Side-chain changes in a nanobody against a Morganella DUF2786 protein

The target was a DUF2786 domain-containing protein from Morganella: MDDREKVVEKVRKLMSLAENAGNENEAANAFSKARIFMKKYHLELSDIYSAEPSPPPPLPAEKHHRAR

The starting binder was a 125-residue nanobody: EVQLVESGGGLVQPGGSLRLSCAASRFTFSNYFMYWVRQAPGKGLEWVSEINTDGTTTKYPDSVKGRFTISRDNAKNTLYLQMNSLRPEDTAVYYCAAESPYSLPITGPEDLEYRGQGTLVTVSS

Co-folded model of the target and the binder:
Amino acid sequence: MDDREKVVEKVRKLMSLAENAGNENEAANAFSKARIFMKKYHLELSDIYSAEPSPPPPLPAEKHHRAR
Amino acid sequence: EVQLVESGGGLVQPGGSLRLSCAASRFTFSNYFMYWVRQAPGKGLEWVSEINTDGTTTKYPDSVKGRFTISRDNAKNTLYLQMNSLRPEDTAVYYCAAESPYSLPITGPEDLEYRGQGTLVTVSS
């Protein structure tokens, strides 16, 4: 049983939870948890969205948008 | 306050079939990985089956592979286990269990946070 594959599915779900959260705190918590899991298991977005249709949730200016 | 209630257990002859159900409430069922685990008399917990959040991936140990089928209906908040070709060694209390997407992966069935009260399956002639 590969923990990495389970974590990939958990990250996918956390990203979806963040996008559909009812408030900003829930969105931030889900996104933060997803990033922690990705760091711990050395996952890239390609690992998360490599199964078939993979329009990754790309925000190329994510840092600029969030910083202000 | 996750709530899981198992049903469908009973006494069945070897070779028989049973279908277990698990009614889930007080959480968003479709966000959780779901499991069946079992405990035979005097034994520890044993994995029986695992299903991902949308039901597209299922896993089974060799002891039940080919005989048991896990499924879920997210519209009805219900998890199922179809058990065919039952054997006396399948006698156990069967538990439905849930794993949060917020938690690190668990390593054993004893680490599952959310588990129902169980339903008894007895396979005997």

The target site was mostly helical and rich in lysines, with acidic Asp3 and Glu9 and hydrophobic residues such as Leu14, Leu17 and Phe37. Numbering here is sequential along each chain and follows no antibody scheme. All structures and binding outcomes were predicted by computation, and none was measured. Each candidate was built from the incumbent, the best design so far, and compared with it.

The first candidate carried p.Glu99Gln/p.Ser100Asp in the binder's CDR3 loop. The start had no reliable pose, so the old contacts were unknown. The predicted effect was negative. This candidate could not be placed reliably either, leaving no structural explanation.

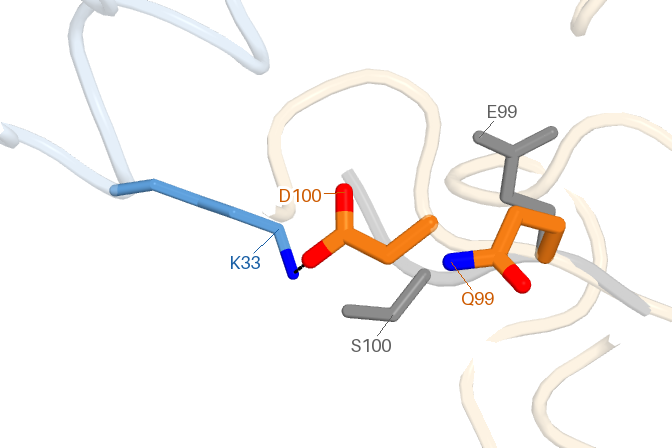
The p.Glu99Gln/p.Ser100Asp changes near target Lys33, with the old binder laid onto the new pose, old side chains gray, new ones orange and target residues blue. Here and below, any dashes link polar atoms that lie close in one sampled model; a bond that most other predictions lack is treated as absent in the text.

Next came p.Thr53Tyr/p.Tyr102Phe, in CDR2 and CDR3, again with no old contacts to consult. The candidate came out ahead in the prediction and became the incumbent. Tyr53 lay against target Glu9, Lys10 and Lys13, while Phe102 nestled among target Leu14, Leu17, Ala30 and Lys33. Removing a hydroxyl plausibly suited that largely nonpolar patch, although neither change was tested alone.

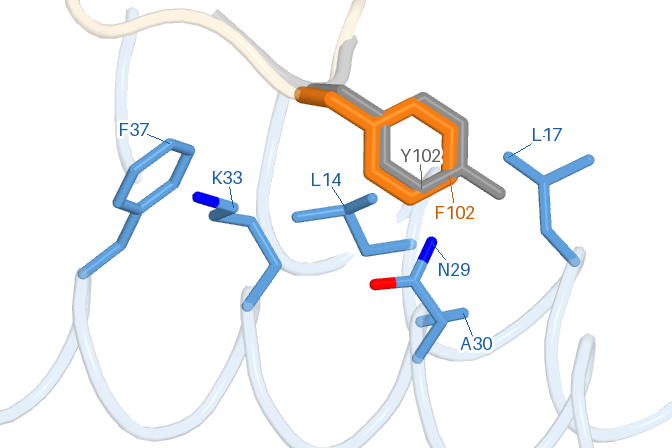
The p.Tyr102Phe change among target Leu14, Leu17, Ala30 and Lys33.

The pair p.Asn31Gln/p.Tyr53Ser altered Asn31 in CDR1, which touched and hydrogen-bonded to target Lys13, and the ring resting on target Glu9, Lys10 and Lys13. It came out behind in the prediction. No dependable pose remained, and the longer amide, the missing ring or both could have been responsible.

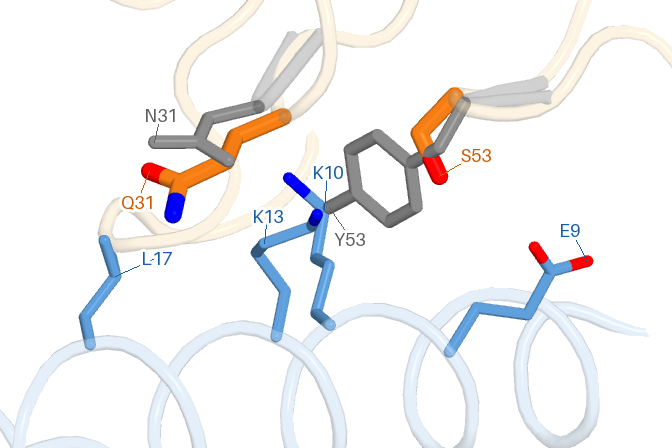
The p.Asn31Gln/p.Tyr53Ser candidate laid onto the earlier pose, near target Glu9, Lys10, Lys13 and Leu17.

With p.Asn31Phe, an aromatic ring replaced the amide bonded to target Lys13. The predicted effect was negative, and the binder's placement became uncertain. Phenylalanine's side chain could not make that hydrogen bond and may also have been too bulky.

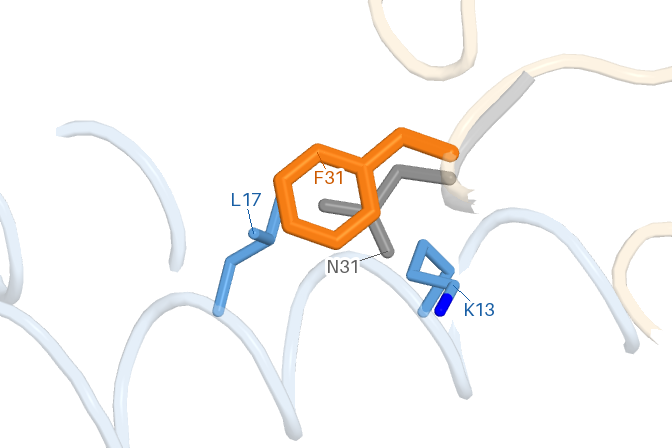
The p.Asn31Phe change beside target Lys13 and Leu17.

The change p.Asn31Leu gave the same partner of target Lys13 a nonpolar side chain nearer its original size. This candidate fell behind in the prediction and had no trustworthy pose. Together with the glutamine and phenylalanine candidates, it suggested a preference for a short polar residue here.

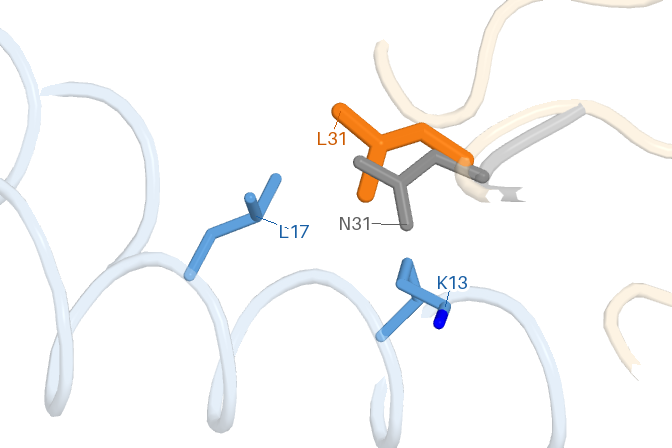
The p.Asn31Leu change beside target Lys13 and Leu17.

In CDR3, p.Phe102Leu replaced the ring contacting target Leu14, Leu17, Ala30 and Lys33. The prediction put it behind the incumbent, without a settled pose. Hydrophobicity alone was apparently insufficient, perhaps because leucine could not cover the patch as a broad ring did.

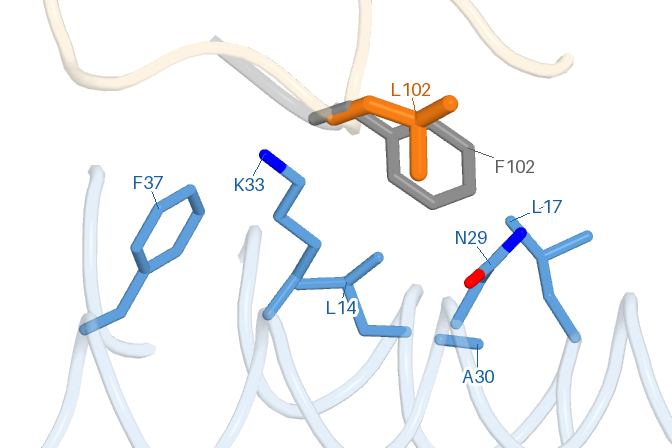
The p.Phe102Leu change among target Leu14, Leu17, Ala30 and Lys33.

In CDR2, p.Lys59Trp changed a residue that only grazed target Met1. The predicted effect was neutral, and the incumbent stayed. Tryptophan likewise just brushed Met1, although binder Asn52 gained contact with target Glu9. Position 59 seemed too peripheral for added bulk to matter.

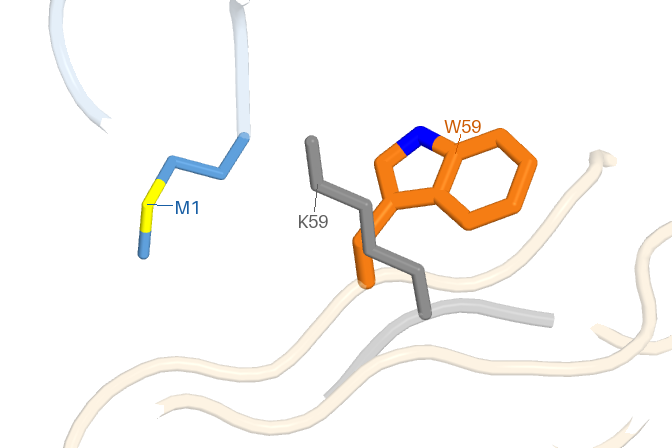
The p.Lys59Trp change near target Met1.

The change p.Tyr53Asn put a small amide in place of the ring lying along target Glu9, Lys10 and Lys13. It came out far behind in the prediction, with no reliable placement. This incumbent probably depended on packing that asparagine could not replace, though that did not rule out other small residues.

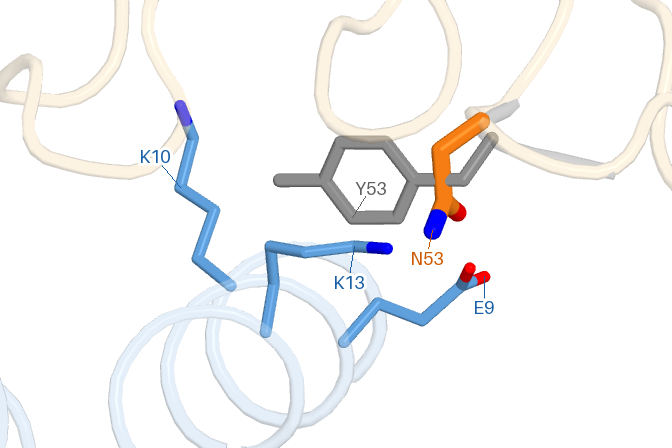
The p.Tyr53Asn candidate laid onto the earlier pose, near target Glu9, Lys10 and Lys13.

With p.Glu50Asp, a CDR2 side chain that formed a salt bridge to target Lys6 was shortened. The candidate came out about level in the prediction and was not kept. Asp50 lost the bridge and only skimmed target Met1, while binder Asn52 gained contact with target Glu9. Either the bridge contributed little or its loss was offset.

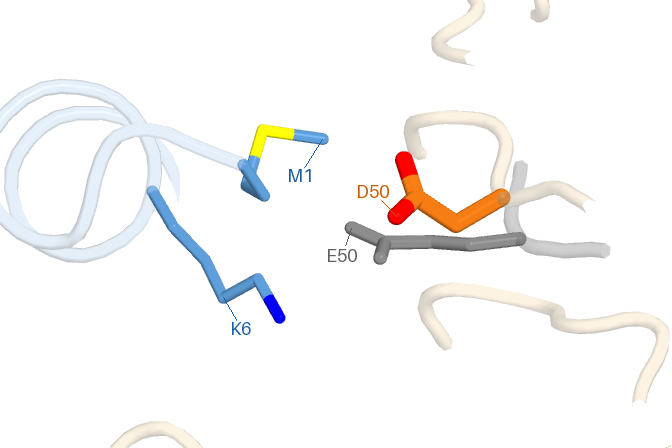
The p.Glu50Asp change near target Met1 and Lys6.

The change p.Leu104Asp introduced an acid where CDR3 leaned on target Phe37 and Lys40. Its predicted effect was positive, and it was carried forward. Asp104 formed a salt bridge with Lys40. Elsewhere, binder Asn52 and Pro101 gained contact with target Glu9 and Leu14, respectively, while Phe102 lost touch with target Leu17. Pairing with the lysine's charge probably outweighed the lost hydrophobic packing.

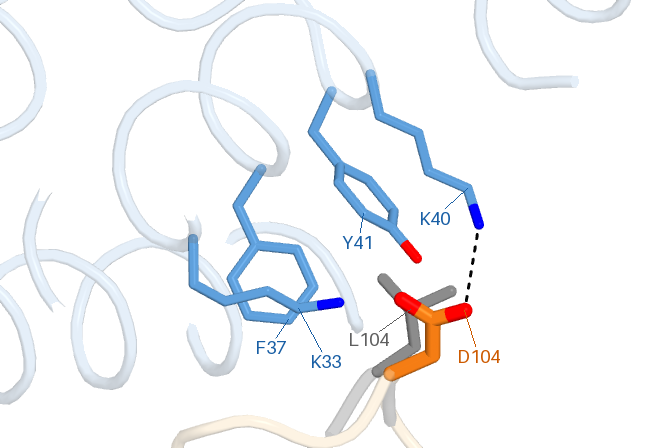
The p.Leu104Asp change among target Lys33, Phe37, Lys40 and Tyr41.

The pair p.Ser103Gly/p.Asp104Pro replaced a serine with backbone and side-chain hydrogen bonds to target Lys10, along with the acid paired with target Lys40. The predicted effect was strongly negative, and no credible pose emerged. Both polar side chains were gone, and flexible glycine beside rigid proline may also have reshaped the loop.

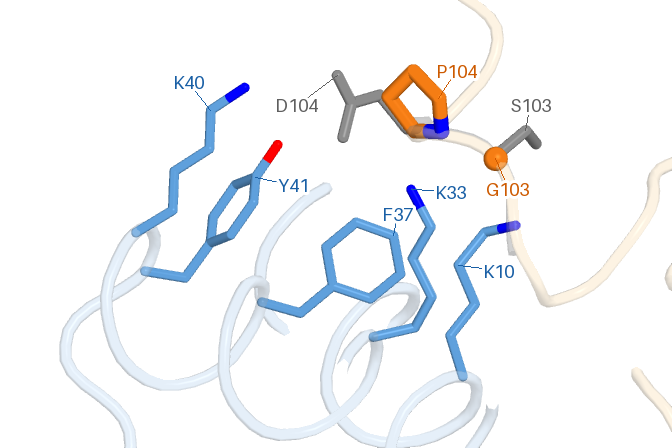
The p.Ser103Gly/p.Asp104Pro changes near target Lys10, Phe37, Lys40 and Tyr41.

Farther along CDR3, p.Ile106Pro changed a residue with no consistent target contact. This candidate came out ahead in the prediction and took over as incumbent. Pro106 barely reached target Lys6, but its neighbours rearranged. Asp104 gained a hydrogen bond to target Tyr41, Pro105 traded contact with Tyr41 for Lys6, and Pro101 left target Leu14. The benefit was probably indirect, arising from proline's restraint of the backbone.

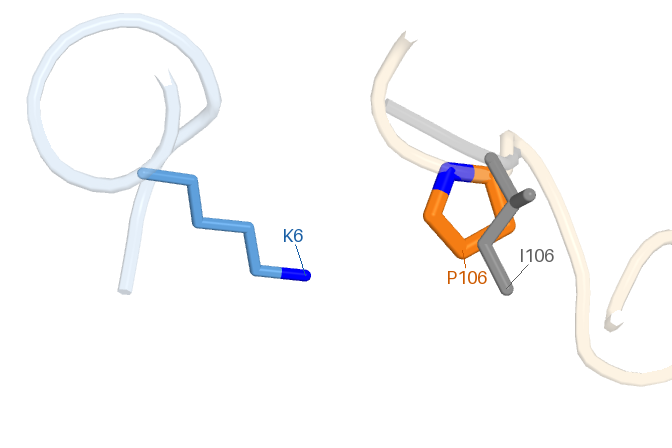
The p.Ile106Pro change near target Lys6.

The change p.Glu50Ser removed the charge that paired position 50 with target Lys6. The prediction was essentially unchanged, so glutamate stayed. Ser50 made no persistent contact, and binder Asp104 lost its hydrogen bond to target Tyr41. As with aspartate, the salt bridge from position 50 appeared dispensable.

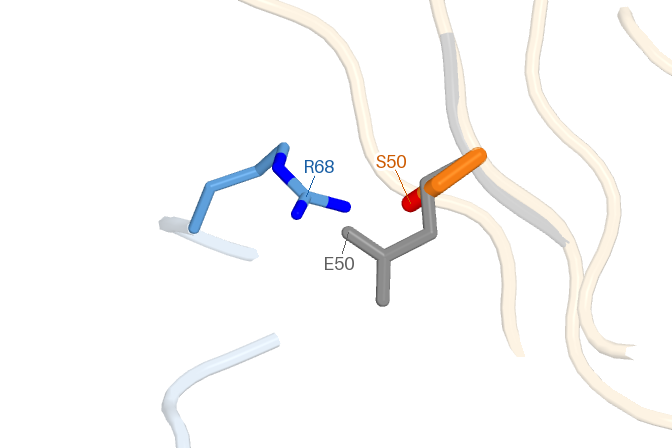
The p.Glu50Ser change with target Arg68, the old binder laid onto the new pose.

The pair p.Tyr53Thr/p.Pro105Val restored the starting residue at 53 and altered CDR3. Tyr53 had rested on target Glu9, Lys10 and Lys13, and Pro105 on target Asp3, Lys6, Val7 and Lys10. The predicted effect was positive, and both changes were kept. Thr53 touched Glu9 and Lys13 and hydrogen-bonded to Glu9 through backbone and side chain, while Val105 contacted only Asp3 and Lys6. Binder Pro101 regained target Leu14 and Asp104 met target Phe37, although binder Asp54 now sat near the similarly charged Glu9. Threonine's hydrogen bonds may have substituted for the ring in this setting, but neither change could be credited alone.

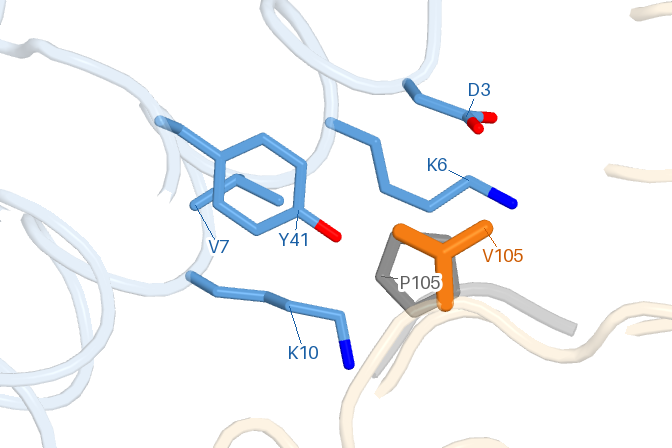
The p.Pro105Val change among target Asp3, Lys6, Val7, Lys10 and Tyr41.

In p.Asn52Met/p.Thr53Arg, both old residues touched and hydrogen-bonded to target Glu9, with Asn52 also contacting target Met1 and Thr53 target Lys13. The candidate came out far behind in the prediction. Met52 merely rested against Glu9, and Arg53 brought its positive charge against Lys13, which lost its backbone hydrogen bond with binder Ser30. Lost hydrogen bonds and charge repulsion likely outweighed a new salt bridge between binder Lys59 and target Glu5.

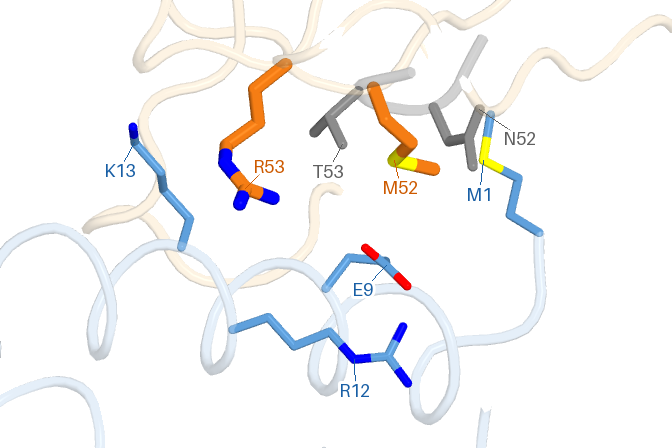
The p.Asn52Met/p.Thr53Arg changes near target Met1, Glu9, Arg12 and Lys13.

The change p.Val105Glu placed an acid where valine touched target Asp3 and Lys6. Its predicted effect was negative. Glu105 formed a salt bridge with Lys6 but also approached the negative Asp3. Binder Phe33 and Pro101 gained packing, whereas Ser100 lost its backbone hydrogen bond to target Lys10, and Phe102 and Asp104 lost contact with target Leu17 and Phe37, respectively. Repulsion and a shifted loop may have cost more than the bridge provided.

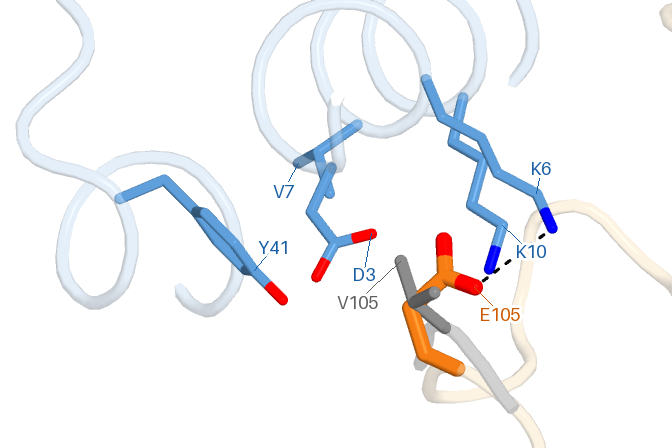
The p.Val105Glu change among target Asp3, Lys6, Val7, Lys10 and Tyr41.

The best design overall carried p.Tyr102Phe/p.Leu104Asp/p.Pro105Val/p.Ile106Pro, with position 53 back at threonine. It came out far ahead of the start in the prediction, and its interface was modelled with moderate confidence.

Its sequence was: EVQLVESGGGLVQPGGSLRLSCAASRFTFSNYFMYWVRQAPGKGLEWVSEINTDGTTTKYPDSVKGRFTISRDNAKNTLYLQMNSLRPEDTAVYYCAAESPFSDVPTGPEDLEYRGQGTLVTVSS

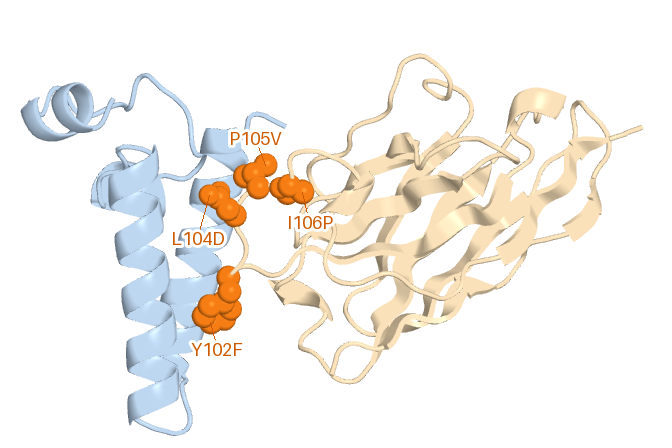
The whole final complex, with the target pale blue, the binder pale orange and side chains differing from the start as orange spheres.

Against this target, the predictions favored a CDR3 combining hydrophobic packing with partners for the lysines. Phenylalanine at 102 covered the patch around target Leu14, Leu17 and Ala30, and aspartate at 104 paired with target Lys40. Binder Glu99 bridged target Lys6 and Lys10, while Ser100 and Ser103 made backbone hydrogen bonds to Lys10. Uncharged valine suited 105, and proline at 106 probably supported the loop's shape. In the other loops, the favored design used short polar residues, with Asn31 against target Lys13, and Asn52 and Thr53 bonded to target Glu9. Binder positions 50 and 59 tolerated the changes tried.

The predictions disfavored nonpolar replacements at 31, asparagine at 53, leucine at 102 and glutamate at 105. They also disfavored the pairs Met52 with Arg53, Gln99 with Asp100, and Gly103 with Pro104. Added charge fared best where it met an opposite charge on the target without a like charge close by.